# Mutations in a minibinder against a GntR family regulator

The binder covers a surface of strands, loops and a short helical stretch on a GntR family transcriptional regulator from Actinomycetes. It has 80 residues and makes contact through its first and third helices.

Target sequence: MTAGLERLDSITESIRGMGREPGMRYKSRTIRPLMPEEAARLGTTADAMALELRRSILADGEVVAYSYDLMPIGVFPEGEDPDVVQDSLFSYLRQERDLHPHHAVARVHAVASDHIGWDVPASQPPLYVLLDQVHYDRDETPLLYSRTYFLEGRYEFTIMRRP

Starting binder: MTAKEKLELLAEMLEDAVYLYDPTEEALAFLKMLKKKVDGEKPELDVKLSKKTIEKLKEYFKTGQKQIEYEEKKEKKKKQ

Modelled complex:
Amino acid sequence: MTAGLERLDSITESIRGMGREPGMRYKSRTIRPLMPEEAARLGTTADAMALELRRSILADGEVVAYSYDLMPIGVFPEGEDPDVVQDSLFSYLRQERDLHPHHAVARVHAVASDHIGWDVPASQPPLYVLLDQVHYDRDETPLLYSRTYFLEGRYEFTIMRRP
Amino acid sequence: MTAKEKLELLAEMLEDAVYLYDPTEEALAFLKMLKKKVDGEKPELDVKLSKKTIEKLKEYFKTGQKQIEYEEKKEKKKKQ
Repeated sequence: MTAGLERLDSITESIRGMGREPGMRYKSRTIRPLMPEEAARLGTTADAMALELRRSILADGEVVAYSYDLMPIGVFPEGEDPDVVQDSLFSYLRQERDLHPHHAVARVHAVASDHIGWDVPASQPPLYVLLDQVHYDRDETPLLYSRTYFLEGRYEFTIMRRP
Repeated sequence: MTAKEKLELLAEMLEDAVYLYDPTEEALAFLKMLKKKVDGEKPELDVKLSKKTIEKLKEYFKTGQKQIEYEEKKEKKKKQ
């Protein structure tokens, strides 16, 4: 079973739905100011600080995506240790912050780049499907901005199309 | 932070920003020139930068300066 692009599931849940064992490795956790593009996506100012997370997403121990995730400081409290963010981001939001992603607006792009990711196997073409999305609570408050780069040939999206 | 460390941080941040958000030929050429400067090599920029590209790079530079300020505040708190 392939993941439905129209569903608001964590990537981990989608991988499990495909019958594969999900995994995750954190590359970095950094508090930094937002770039202009990021601030615009999150509906805040360029001076705003955020927690940046860089993660490898795994299926059966193999990398299927690299994710660049941003939580504005209002979502990730000032002074909290970034290392408390473990496992899926949805788990952190629900369990540690009592914040509930309700929906997301995703943009899908084809990307060719040698810059994306880390520890990319030499045989892997530098091609990705980018899922560029903002997650919102039911009041339309942005909770999380994610750029997730799925490695060509390692992850399949599906969309149920209706007349 | 030393002057070299600041330049390295700025170059790293600009590299990420350009590659993720503005990978134009002009911006990539500027980034290549900046990397040579960081490495102590002769910097060269053979392309003209448009006003739009200069303004975008200035925005990234301002973000980088804020990162430097944040890191320096963090260093002072650890010494206390």

All structures and binding outcomes here are computed, and none has been tested experimentally. Each variant is built from, and compared with, the best design so far, called the working design. Mutations always refer to the binder.

## Y70L

Y70L is predicted to reduce affinity. In helix 3, the tyrosine rests against target I31 and M49, whereas leucine reaches only M49. The smaller side chain probably covers too little of this nonpolar patch, so Y70 stays.

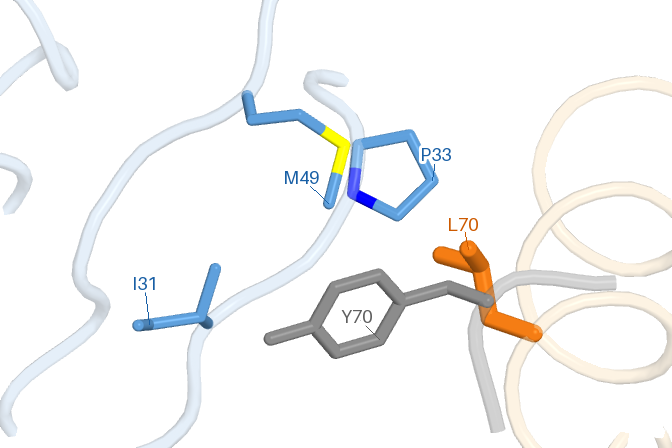
Y70L near target I31, P33 and M49, with the old side chain gray, the new one orange and target residues blue. Dashes in these pictures mark polar contacts in a single prediction; the discussion ignores those that don't recur across predictions.

## K56I and E59F

For K56I with E59F, the modelled outcome is a large loss. Both lie in helix 3. Isoleucine gives up the lysine's salt bridge to target E37, while phenylalanine touches target P36 as the glutamate does. The missing charge pair is a plausible cause, though neither mutation is tested alone.

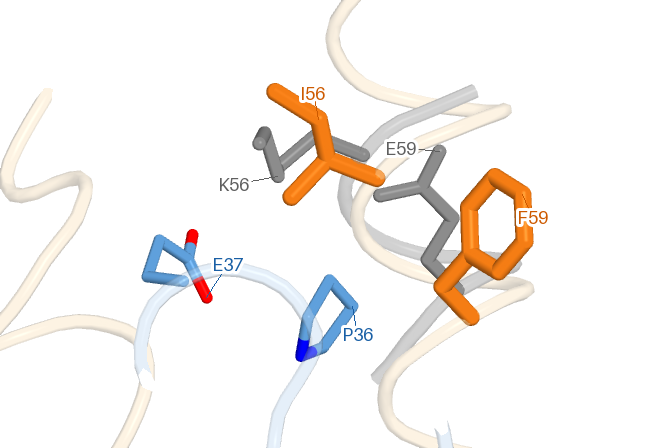
K56I and E59F beside target P36 and E37.

## Y19L

Y19L is expected to bind on par with the working design. Leucine replaces tyrosine against target H115, which the adjacent binder L20 now also touches. This helix 1 contact does not appear to need an aromatic ring. The mutation is not kept.

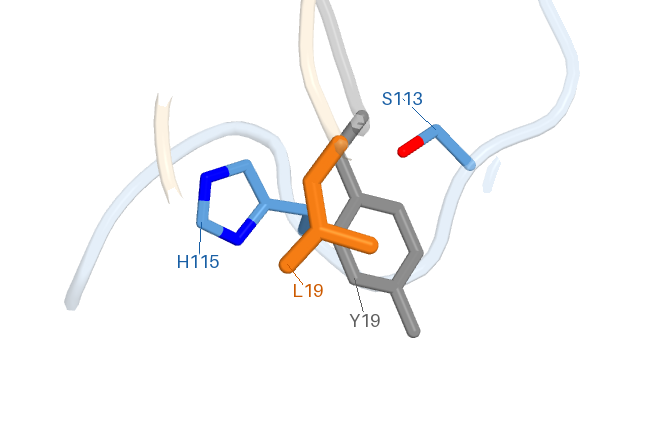
Y19L beside target S113 and H115.

## Y19F and L20G

Y19F with L20G is predicted to be affinity-neutral. Phenylalanine maintains the contact with target H115. Glycine loses the backbone hydrogen bond that L20 makes to target R147 and only grazes that residue, suggesting that the leucine contributes little. The working design is unchanged.

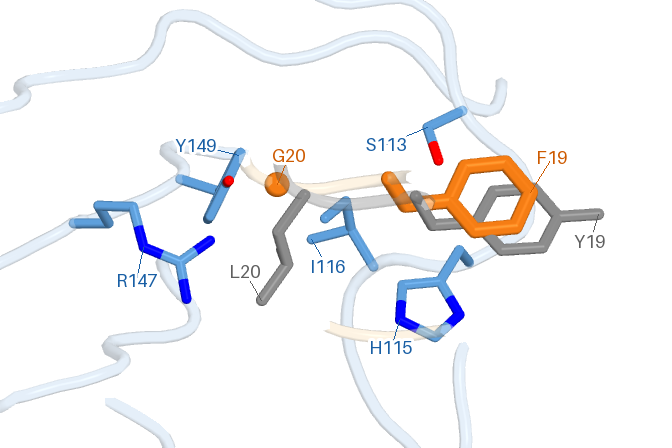
Y19F and L20G near target S113, H115, I116, R147 and Y149.

## L20M

The computed outcome for L20M is a gain. Methionine preserves the backbone hydrogen bond to target R147 and also lies against target Y68 and R147. Its long, flexible side chain may fit surface that branched leucine misses. In helix 3, binder Q67 also gains a hydrogen bond to the backbone of target I31. L20M enters the working design.

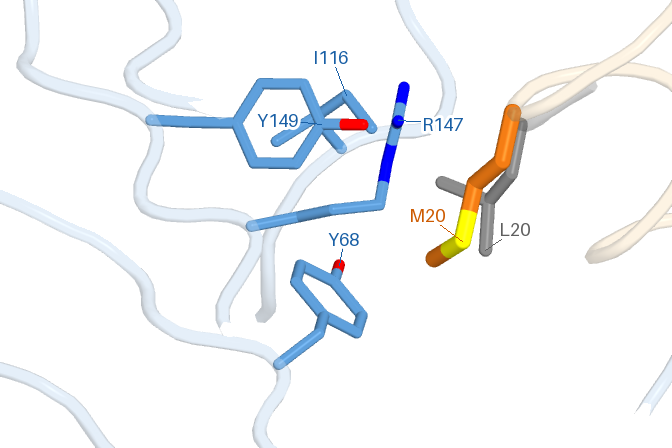
L20M among target Y68, I116, R147 and Y149.

## A11V

A11V is expected to bind about as well as the working design. Neither side chain at this helix 1 position makes lasting contact with the target, which fits the lack of effect. Alanine stays.

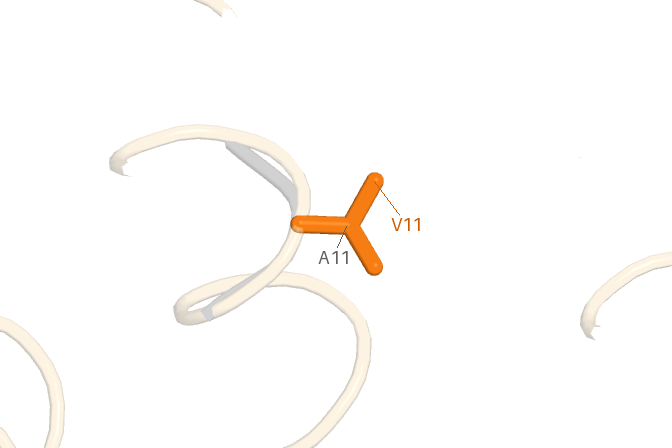
A11V, with no target residue close enough to draw.

## M20D and T63M

M20D with T63M is classed as neutral for predicted affinity. Aspartate gives up target Y68 and the backbone hydrogen bond but forms a salt bridge with target R147. In helix 3, M63 touches target P33 and M35, as threonine does. Binder Y21 gains a hydrogen bond to R147, while binder K66 loses contact with P33. These changes may offset one another, and neither mutation is kept.

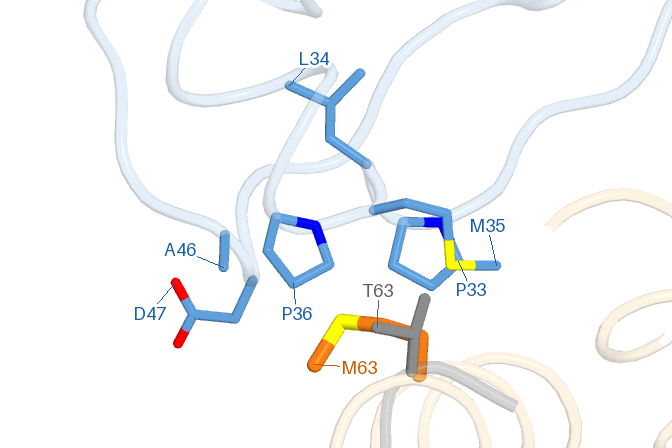
T63M near target P33, L34, M35, P36, A46 and D47.

## K66P

For K66P, the predicted result is a large loss. The lysine touches target P33 and forms a salt bridge with target D47. The variant cannot be placed reliably on the target, so its contacts are unknown. Proline removes the charge and probably disrupts helix 3, and either effect could be responsible.

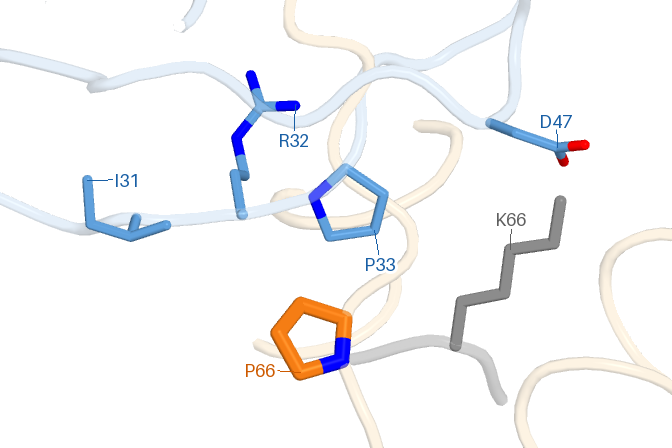
K66P laid onto the earlier design's pose, near target I31, R32, P33 and D47.

## M13W and Y21F

M13W with Y21F is predicted to bind more loosely than the working design. Both lie in helix 1. Tryptophan extends the contact at position 13 from target M35 to R32 and P33. Phenylalanine retains target E37, E38 and R147 and adds M35, but lacks the hydroxyl that hydrogen-bonds to E38. Meanwhile, binder Y60 loses M35, and binder T63 loses both P33 and M35. Crowding of helix 3 and the lost hydrogen bond could each contribute.

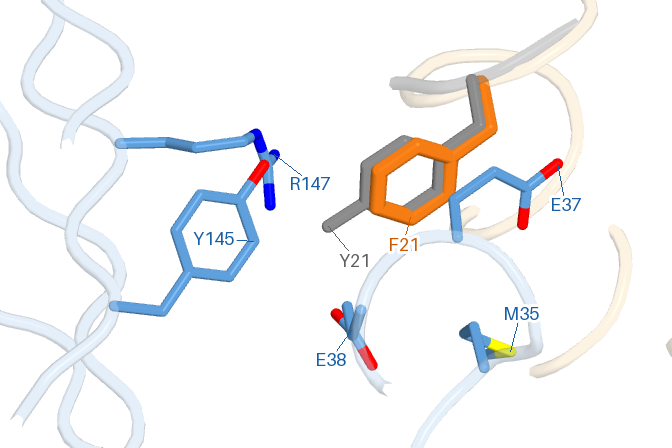
Y21F among target M35, E37, E38, Y145 and R147.

## E8K and Y21F

E8K with Y21F is predicted to lower affinity. Position 8 in helix 1 has no persistent target contact with either charge. F21 again gains target M35 and loses the hydrogen bond to target E38. Binder Y60 again loses M35, and binder Q67 loses its hydrogen bond to the target I31 backbone. The recurrence suggests that the tyrosine hydroxyl matters, although Y21F is never tested alone.

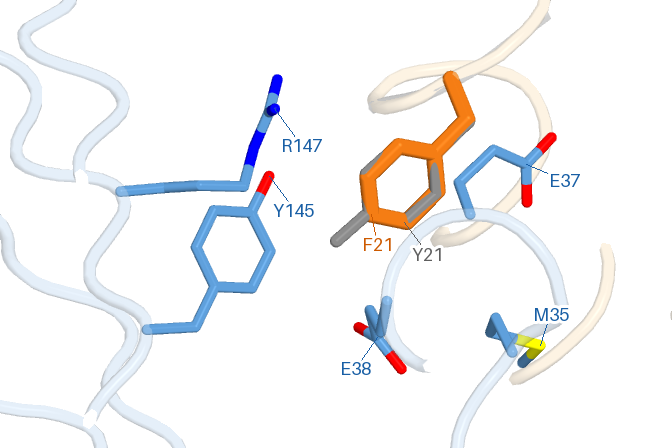
Y21F, from the variant with E8K, near target M35, E37, E38, Y145 and R147.

## Y21L and Y70S

The modelled outcome for Y21L with Y70S is a large loss. No reliable bound arrangement emerges. Leucine cannot supply Y21's hydrogen bond to target E38, and serine is probably too small to span target I31 and M49 as Y70 does. Both helices may therefore lose an anchor at once.

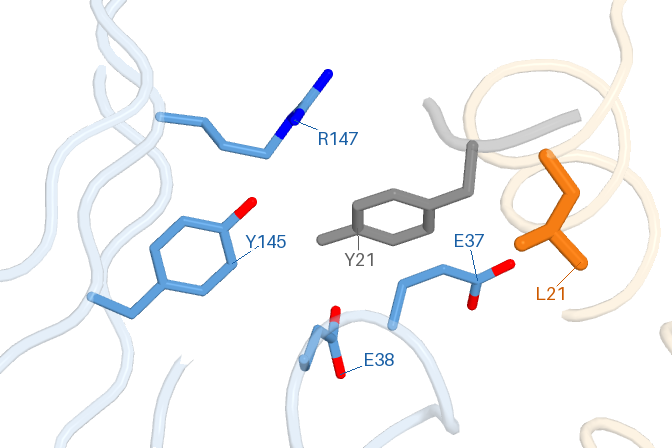
Y21L laid onto the earlier design's pose, near target E37, E38, Y145 and R147.

## D22N and Q67Y

D22N with Q67Y is predicted to bind more tightly than the working design. Binder position 22 lies in a loop and stays clear of the target in both forms. Y67 gives up the glutamine's hydrogen bond to the target I31 backbone, keeps target R32 and P33, and adds T30. The broad ring may cover this strand better, but removing the charge at position 22 could also help. Both mutations enter the working design.

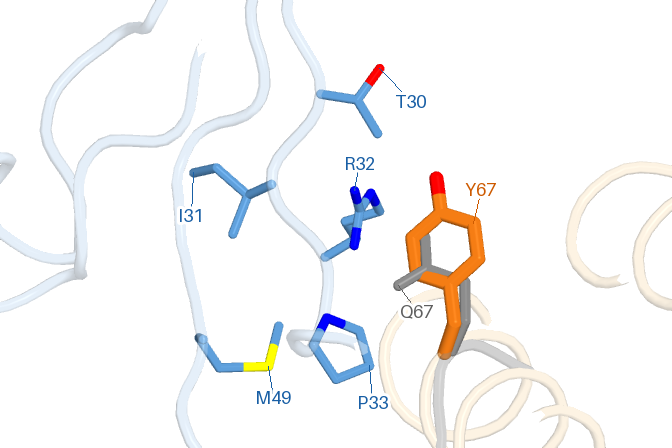
Q67Y beside target T30, I31, R32, P33 and M49.

## Y19M

Y19M is neutral in predicted affinity. Methionine lies against target H115, as tyrosine, leucine and phenylalanine do, so this contact seems to accept varied bulky side chains. Y19 stays.

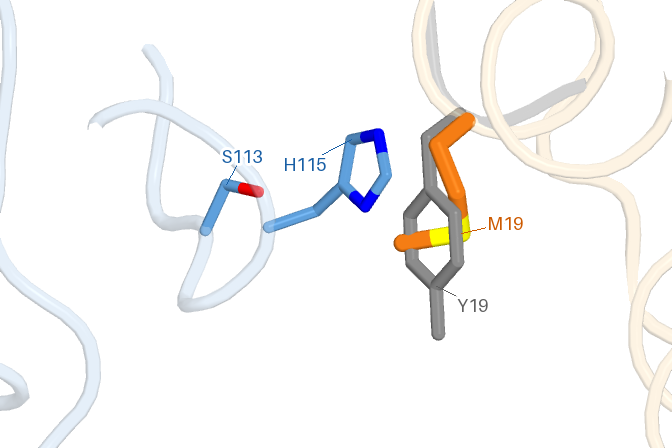
Y19M beside target S113 and H115.

## K37L and Y67R

For K37L with Y67R, the computed outcome is a wash. Binder position 37, in helix 2, does not engage the target with either residue. R67 keeps target R32 and P33 but loses T30, which suggests that neither the ring nor the T30 contact is essential. The pair is not kept.

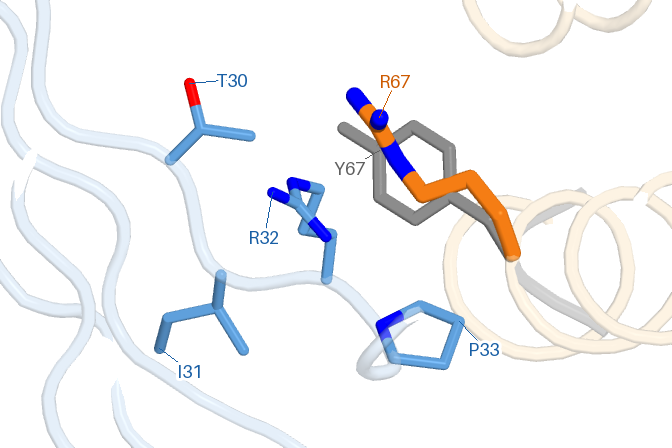
Y67R beside target T30, I31, R32 and P33.

## Y21W and E59D

Y21W with E59D is expected to bind far more loosely than the working design. Its position on the target is too uncertain to assign contacts. Tryptophan may be too bulky for Y21's place among target E37, E38 and R147, and aspartate may fall short of target P36, which E59 touches. Their separate effects are unresolved.

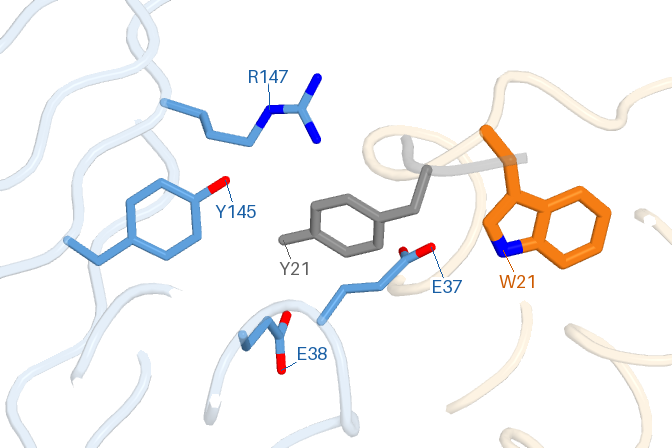
Y21W laid onto the earlier design's pose, near target E37, E38, Y145 and R147.

## The final design

The best design carries L20M, D22N and Q67Y. It is predicted to bind far better than the starting binder, and its interface is modelled with confidence.

Final binder: MTAKEKLELLAEMLEDAVYMYNPTEEALAFLKMLKKKVDGEKPELDVKLSKKTIEKLKEYFKTGQKYIEYEEKKEKKKKQ

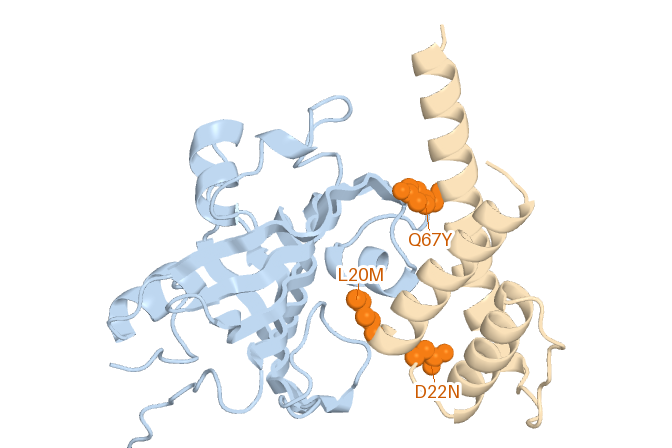
The final complex, with the target pale blue, the binder pale orange and side chains that differ from the start as orange spheres.

## What the target wants

In helix 1, the predictions favor tyrosine at position 21, with its ring against target E37 and R147 and its hydroxyl bonded to E38. At position 20 they favor methionine, which reaches target Y68, over leucine, although aspartate is tolerated alongside T63M. Position 19 accepts several bulky side chains against target H115.

In helix 3, they favor lysines at 56 and 66, paired with target E37 and D47, and a tyrosine at 70 spanning target I31 and M49. Position 67 suits a large side chain along target R32 and P33, with tyrosine and arginine faring alike in the combinations tried. Binder D16, paired with target R54, and binder Y60, lying along target M35 to E37, also sit in the interface but are never varied.

The predictions argue against proline at 66 and leucine at 70. On evidence from paired mutations only, they also discourage replacing Y21 or removing the charge at 56.